Substitutions in a nanobody designed against a ComK regulator

The target was the control of competence regulator ComK, YlbF/YmcA, from Brotaphodocola catenula.

Target sequence: MKREHSGEIGRRMYPVMQRFRERARAEFVLLQPKLREEMEEAAKASDHYAQLRLELDQRHCIDEMIEKITSAYECELNWTYMAGILDCLRFLEETDGGDFI

Starting nanobody, numbered sequentially: QVQLVESGGGLVQAGGSLRLSCAASGRTHSIRITGWFRQAPGKEREIVGAISPLGRNTYYADSVRGRVTISRDYAQNTVYLQMNSLKPEDTAVYYCAASKFVFSLSGFSEDNADYWGQGTQVTVSS

Predicted starting complex, target first:
Amino acid sequence: MKREHSGEIGRRMYPVMQRFRERARAEFVLLQPKLREEMEEAAKASDHYAQLRLELDQRHCIDEMIEKITSAYECELNWTYMAGILDCLRFLEETDGGDFI
Amino acid sequence: QVQLVESGGGLVQAGGSLRLSCAASGRTHSIRITGWFRQAPGKEREIVGAISPLGRNTYYADSVRGRVTISRDYAQNTVYLQMNSLKPEDTAVYYCAASKFVFSLSGFSEDNADYWGQGTQVTVSS
């Protein structure tokens, strides 16, 4: 499958796979101990940020930045999930449905 | 500390609408994600949906998608759950919850919620 054709298939599958992405995240990804550790460190930083005495417009600006950055990362994560599915499908086609090992 | 107080629960007929409110007080700037959970009798608590800190993004569970809307009044530190086309299976105690750790709405869960309200009963009659 050409790279351009695979990219178009991925874009068409993206919205229909949302439920599967959400399930995979809840049942596997969020259970990883290393991710839990990283989230705990981020929470400590968030607490320090919350204790700063900022003017309302400064806090709004920073919260806007955080929200946009996390939205961009979530978008990348969702596309990475799709790319992994496409890689798996290509791998299976090349190995006749997992006949190797 | 953060305190969350739910209000707006009650009895409503099937097909009706109800709006729940979650007022936050205390160190509210520590809240990153706010959301709603519900627990029907004899069942496990389940997520209904969540909203980002500035209200720009929302998440809804499949069981309620298309029937509920979560919104936020940032100045009042209040999050709302608007429920439409209510069904008897929506009968539950509804809880407001918030997290200071999660930056992703799809990652918000009961296990990473730091603050919980006491709950408000919603009863949908046939």

All structures and binding outcomes here came from computation, and none was measured.

The first mutant combined P53R/N57Y in CDR2 with F101Q in CDR3. The old residues had no assignable contacts, because the starting nanobody could not be placed reliably on the target. The substitutions were predicted to stabilize the complex, and the mutant became the incumbent, the best design so far. Arg53 formed a salt bridge with the target's Asp63 and a backbone hydrogen bond to its Glu67. Tyr57 lay against target Glu67 and Ser71, and Gln101 against Met39. A positive charge plausibly suited this acidic helix, although no substitution was tested alone.

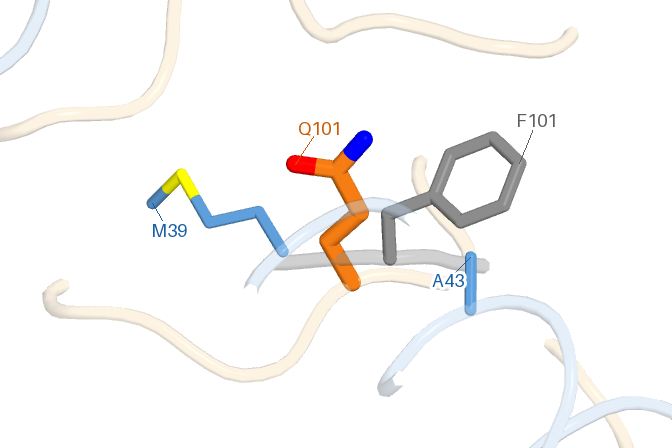
F101Q near target Met39 and Ala43, with the old side chain gray, the new one orange and target residues blue. Throughout, dashed lines are the polar contacts of just the one model drawn; only those that persist from model to model count as bonds in the text.

S52T/L54Y/G55S altered CDR2. Ser52 had hydrogen-bonded to the target's Glu67, Gly55 had grazed it, and Leu54 had rested against His60, Asp63, Glu64 and Glu67. Relative to the incumbent, the mutant greatly weakened the predicted association and was discarded. No reliable placement remained. All three side chains had grown, perhaps crowding a loop that lay close to the helix.

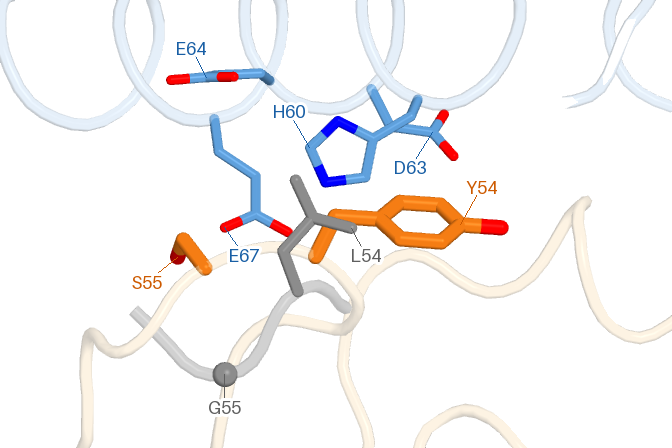
L54Y/G55S, overlaid on the earlier design's pose, beside target His60, Asp63, Glu64 and Glu67.

H29E/S104Y changed CDR1, where His29 had touched the target's Ala50 and Arg59, and CDR3, where Ser104 had hydrogen-bonded to its Arg25 and touched Glu74. The pair strengthened predicted binding and was kept. Glu29 retained the same partners, Tyr104 spread across target Arg25, Glu74 and Leu77, and the binder's Phe103 reached target Leu30. The ring's broader coverage may have helped, as may a negative charge near Arg59.

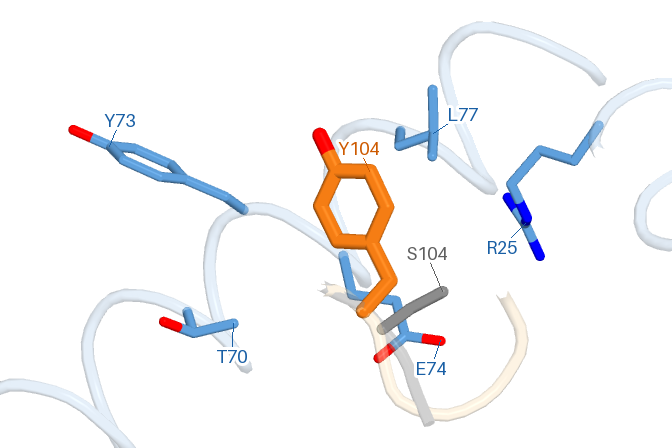
S104Y among target Arg25, Thr70, Tyr73, Glu74 and Leu77.

Y57N restored the original residue where Tyr57 had touched the target's Glu67 and Ser71. Introducing it was expected to leave binding about intact, and the incumbent kept its tyrosine. Asn57 made no persistent contact, so the ring apparently contributed little. A residue could evidently touch the target without being needed.

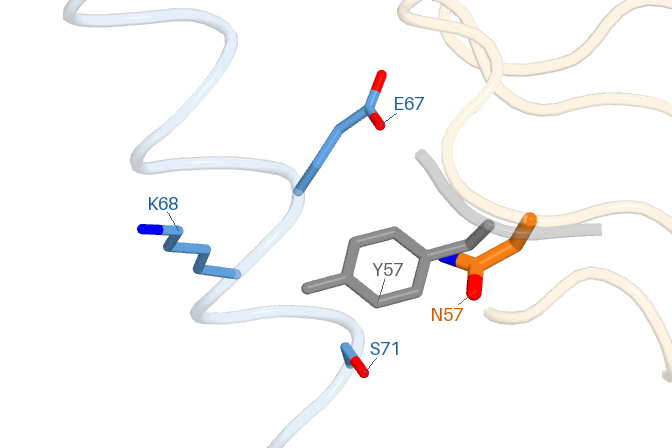
Y57N near target Glu67, Lys68 and Ser71.

Next came R56Y/Q101F/F103L. Arg56 in CDR2 had formed a salt bridge with the target's Glu64, Gln101 had touched Met39, and Phe103 had touched Leu30 and Met39. The modelled outcome was a more stable complex, and all three were carried forward. Tyr56 hydrogen-bonded to target Glu64 and lay against Lys68. The restored Phe101 covered target Met39, Ala42 and Ala43, while Leu103 stayed on Met39. Better nonpolar coverage may have outweighed the loss of the salt bridge and of the binder's Lys100 contacts with target Ser46 and Asp47.

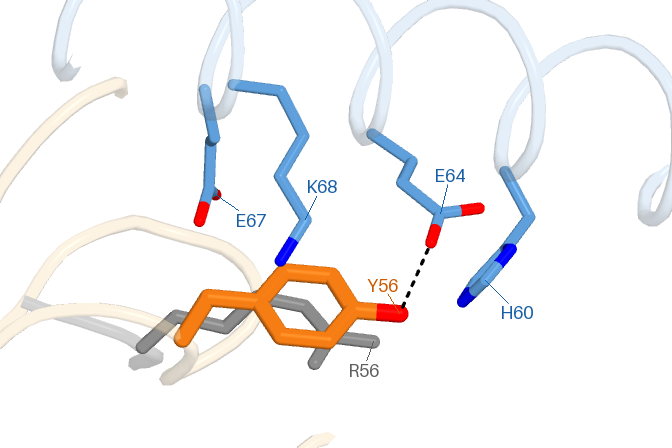
R56Y beside target His60, Glu64, Glu67 and Lys68.

L54H/Y56W/F101M replaced Leu54 on the target's acidic helix, Tyr56 on its Glu64 and Lys68, and Phe101 on its Met39, Ala42 and Ala43. The computed association was much weaker than the incumbent's, and the mutant was dropped. His54 lost the packing against target Glu64 and Glu67, Trp56 lost the Glu64 hydrogen bond and the Lys68 contact, and Met101 reached only Met39. A poorer fit in both loops probably outweighed a new salt bridge from the binder's Arg32 to target Glu67.

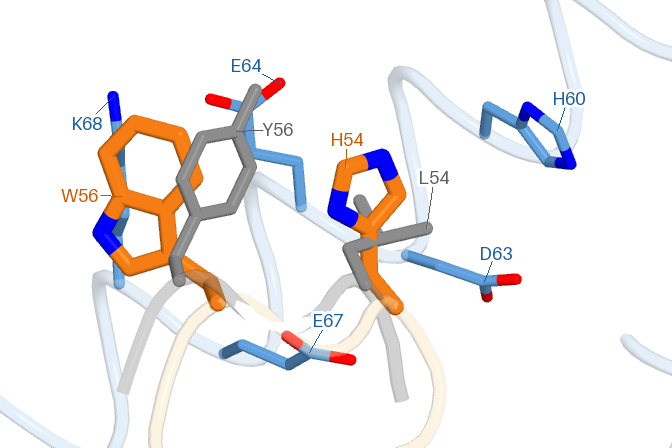
L54H/Y56W beside target His60, Asp63, Glu64, Glu67 and Lys68.

In R53T/L105I/S106L, the outgoing Arg53 had paired with the target's Asp63. In CDR3, Leu105 and Ser106 had made backbone hydrogen bonds to target Glu74, which Ser106 also bonded through its hydroxyl. The substitutions sharply weakened predicted binding and were rejected. Backbone bonds survived at all three positions, but Thr53 could not form the salt bridge and Leu106 had no hydroxyl. Losing these partners for two target carboxylates was a likely cause.

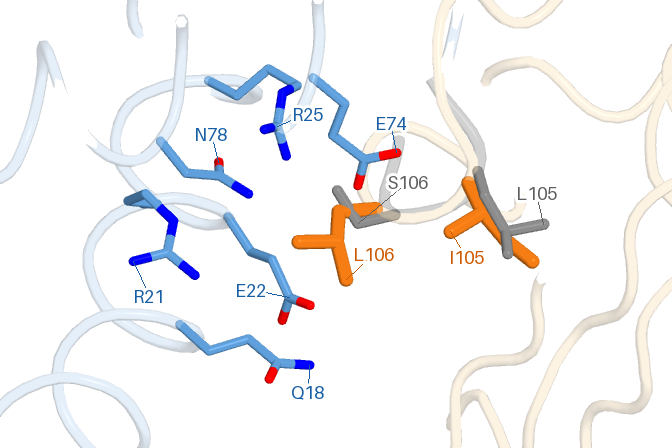
L105I/S106L near target Gln18, Arg21, Glu22, Arg25, Glu74 and Asn78.

S106F changed only the serine that had bonded to the target's Glu74. Introducing it was predicted to lower binding, so Ser106 stayed. Phe106 lost both the side-chain and backbone bonds and merely brushed target Arg25. This single substitution suggested that a small hydrogen-bond donor served better here than nonpolar bulk.

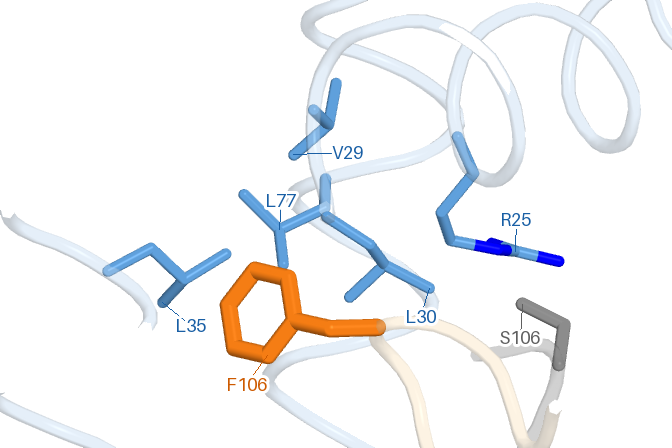
S106F, with the old binder overlaid on the new pose, near target Arg25, Val29, Leu30, Leu35 and Leu77.

Y56R/Y57K/Y104R exchanged three tyrosines for positive residues. Tyr56 had touched the target's Glu64 and Lys68, Tyr57 its Glu67, Lys68 and Ser71, and Tyr104 its Arg25, Glu74 and Leu77. The complex was strongly destabilized in the model, and the incumbent stood. Arg56 and Lys57 formed salt bridges with target Glu64 and Glu74, respectively, but Arg104 sat close to the like charge of target Arg25. That repulsion and the lost aromatic packing may have cost more than the exposed ion pairs returned.

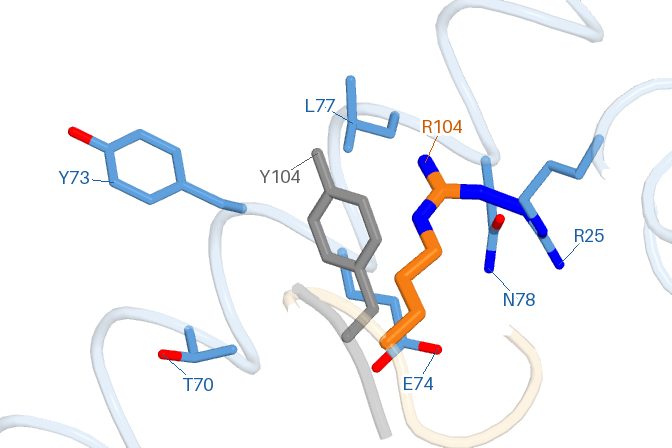
Y104R among target Arg25, Thr70, Tyr73, Glu74, Leu77 and Asn78.

F101L/L103Q/S106G replaced the two CDR3 residues on the target's Met39, along with the serine bonded to its Glu74. Relative to the incumbent, the predicted association weakened, and none was retained. Leu101 kept target Met39 and Ala43 but missed Ala42, Gln103 scarcely reached Met39, and Gly106 lost the Glu74 bonds. Thinner nonpolar packing and the missing hydroxyl could each have contributed.

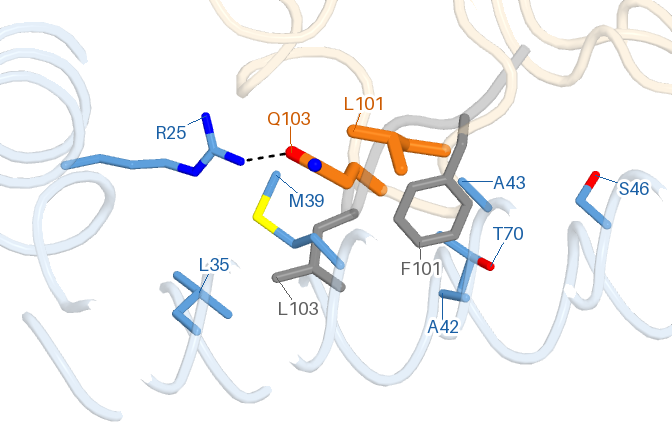
F101L/L103Q near target Arg25, Leu35, Met39, Ala42, Ala43, Ser46 and Thr70.

S52F/G107W put large rings in place of Ser52, bonded to the target's Glu67, and CDR3's Gly107, which had only skimmed target Arg25. The pair left predicted binding essentially unchanged and was not adopted. Phe52 leaned on target Glu67 without the hydrogen bond, Trp107 covered Arg25, Leu30 and Leu77, and the binder's Phe101 slipped off target Met39. Gains and losses may have cancelled.

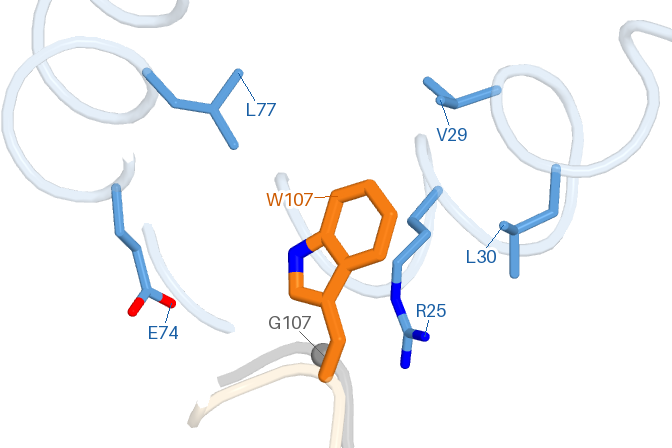
G107W near target Arg25, Val29, Leu30, Glu74 and Leu77.

Y56L/Y104D removed the rings lying on the target's Glu64 and Lys68 and on its Arg25, Glu74 and Leu77. Introducing the pair was expected to lower binding, and both tyrosines stayed. Leu56 touched only target Glu67. Asp104 formed a salt bridge with target Arg25, but sat near the negative Glu74 and lost Leu77. With opposite charges flanking position 104, either sign apparently met a repelling neighbor.

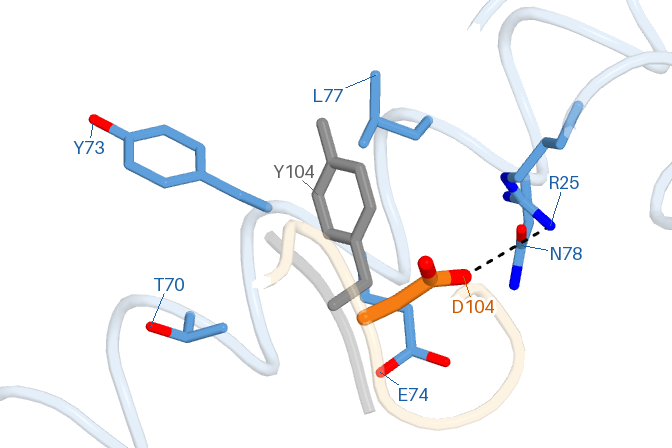
Y104D among target Arg25, Thr70, Tyr73, Glu74, Leu77 and Asn78.

R27Y/L103V/Y104R changed CDR1's Arg27, which had lightly touched the target's Ala50 and Gln51, together with Leu103 on target Met39 and Tyr104 on Arg25, Glu74 and Leu77. The computed outcome was a less stable complex, and the mutant was set aside. Tyr27 hydrogen-bonded to the backbone of target Ala50, and Val103 kept Met39. Arg104 paired with target Glu74 but approached both Arg21 and Arg25, again suggesting repulsion without isolating it.

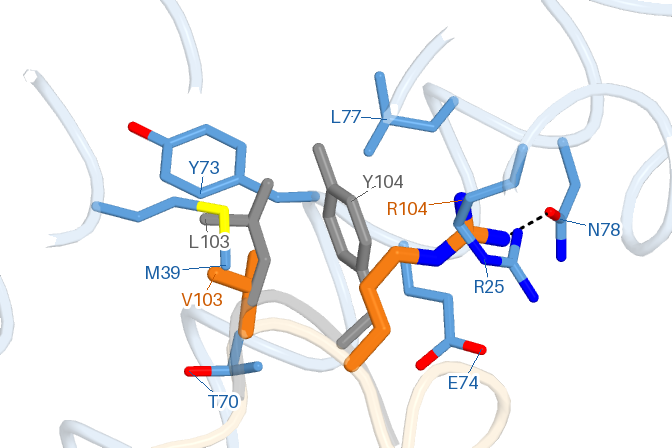
L103V/Y104R near target Arg25, Met39, Thr70, Tyr73, Glu74, Leu77 and Asn78.

L54A shortened the side chain that had rested on the target's His60, Asp63, Glu64 and Glu67. The predicted association strengthened, and this mutant became the incumbent. Ala54 still touched target Asp63 and Glu64 and kept the backbone bond to Glu67. The binder's Arg53 now also packed against target Asp63, and its Glu29 against Ala50 and Arg59, while Tyr56 left Glu64 to lie along Glu67, Lys68 and Ser71. A smaller residue probably let the loop settle better, consistent with the poorer mutants carrying tyrosine or histidine here.

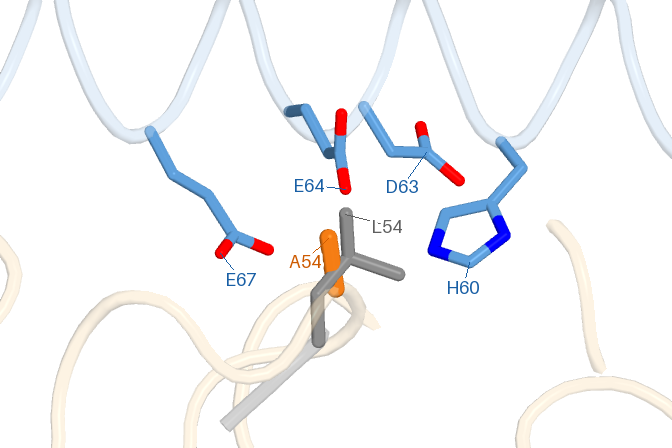
L54A beside target His60, Asp63, Glu64 and Glu67.

S52K offered a positive charge in place of the serine hydrogen-bonded to the target's Glu67. It drastically weakened predicted binding and was rejected. The nanobody could no longer be placed reliably, leaving no contacts to explain the result. Size alone seemed insufficient as a cause, since phenylalanine had been tolerated here alongside G107W.

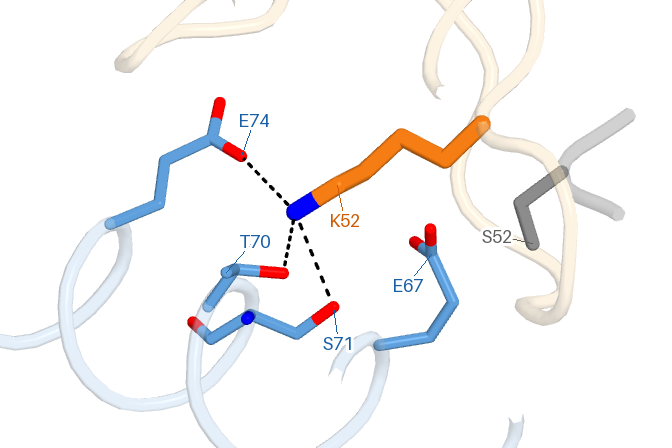
S52K near target Glu67, Thr70, Ser71 and Glu74.

S52N/Y56N replaced that same serine and Tyr56, which had made a backbone bond to the target's Glu67 and packed along Glu67, Lys68 and Ser71. Introducing the two asparagines was predicted to lower binding greatly, and the incumbent remained. Again no dependable pose emerged. Disturbing two contacts with target Glu67 may have unseated CDR2.

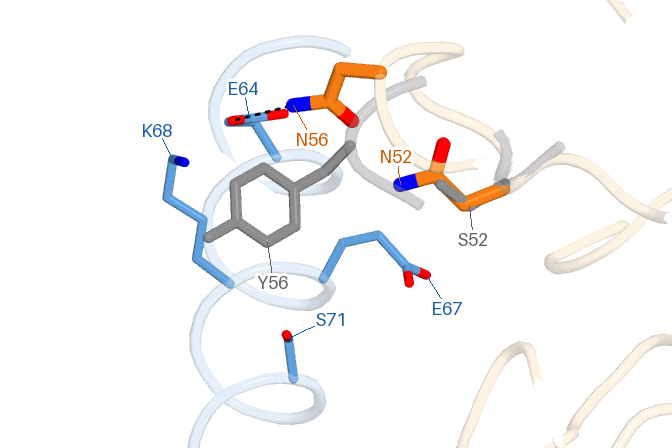
S52N/Y56N near target Glu64, Glu67, Lys68 and Ser71.

The best design overall was therefore the L54A mutant, carrying H29E/P53R/L54A/R56Y/N57Y/F103L/S104Y relative to the start. Its predicted binding was far better than the starting nanobody's, and its interface was modelled with confidence.

Final sequence: QVQLVESGGGLVQAGGSLRLSCAASGRTESIRITGWFRQAPGKEREIVGAISRAGYYTYYADSVRGRVTISRDYAQNTVYLQMNSLKPEDTAVYYCAASKFVLYLSGFSEDNADYWGQGTQVTVSS

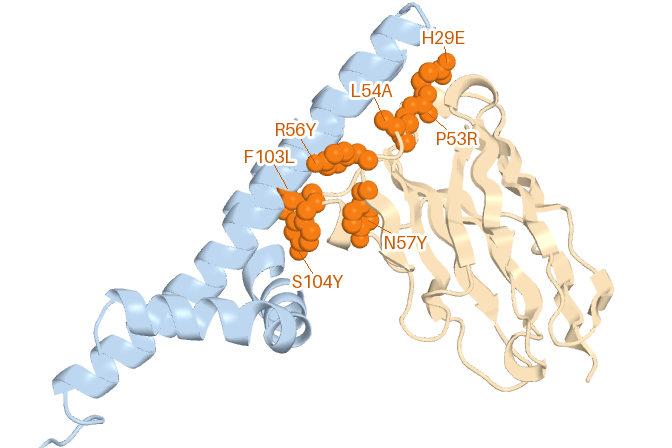
The final complex, with the target pale blue, the binder pale orange and side chains differing from the start as orange spheres.

The predictions favored a close fit of CDR2 against the target's acidic helix, with Ser52 and the loop backbone bonding to Glu67, Arg53 pairing with Asp63, a small Ala54 and an aromatic Tyr56. In CDR3 they favored nonpolar Phe101 and Leu103 around target Met39, a neutral Tyr104 across target Arg25 and Glu74, and the Ser106 hydroxyl on that glutamate. Binder Glu29 lay by target Arg59, and Tyr57 appeared dispensable when tested. Three unvaried binder residues also held the final interface: Arg27 paired with target Asp47, Arg32 with target Asp63, and framework Tyr74 lay on target Leu56, His60 and Asp63.

The predictions argued against lysine at binder position 52 and against leucine in place of alanine at 54 or phenylalanine in place of serine at 106. Less directly, since these came in combinations, they disfavored rings at 54, either charge at 104, and trading aromatic packing for exposed salt bridges.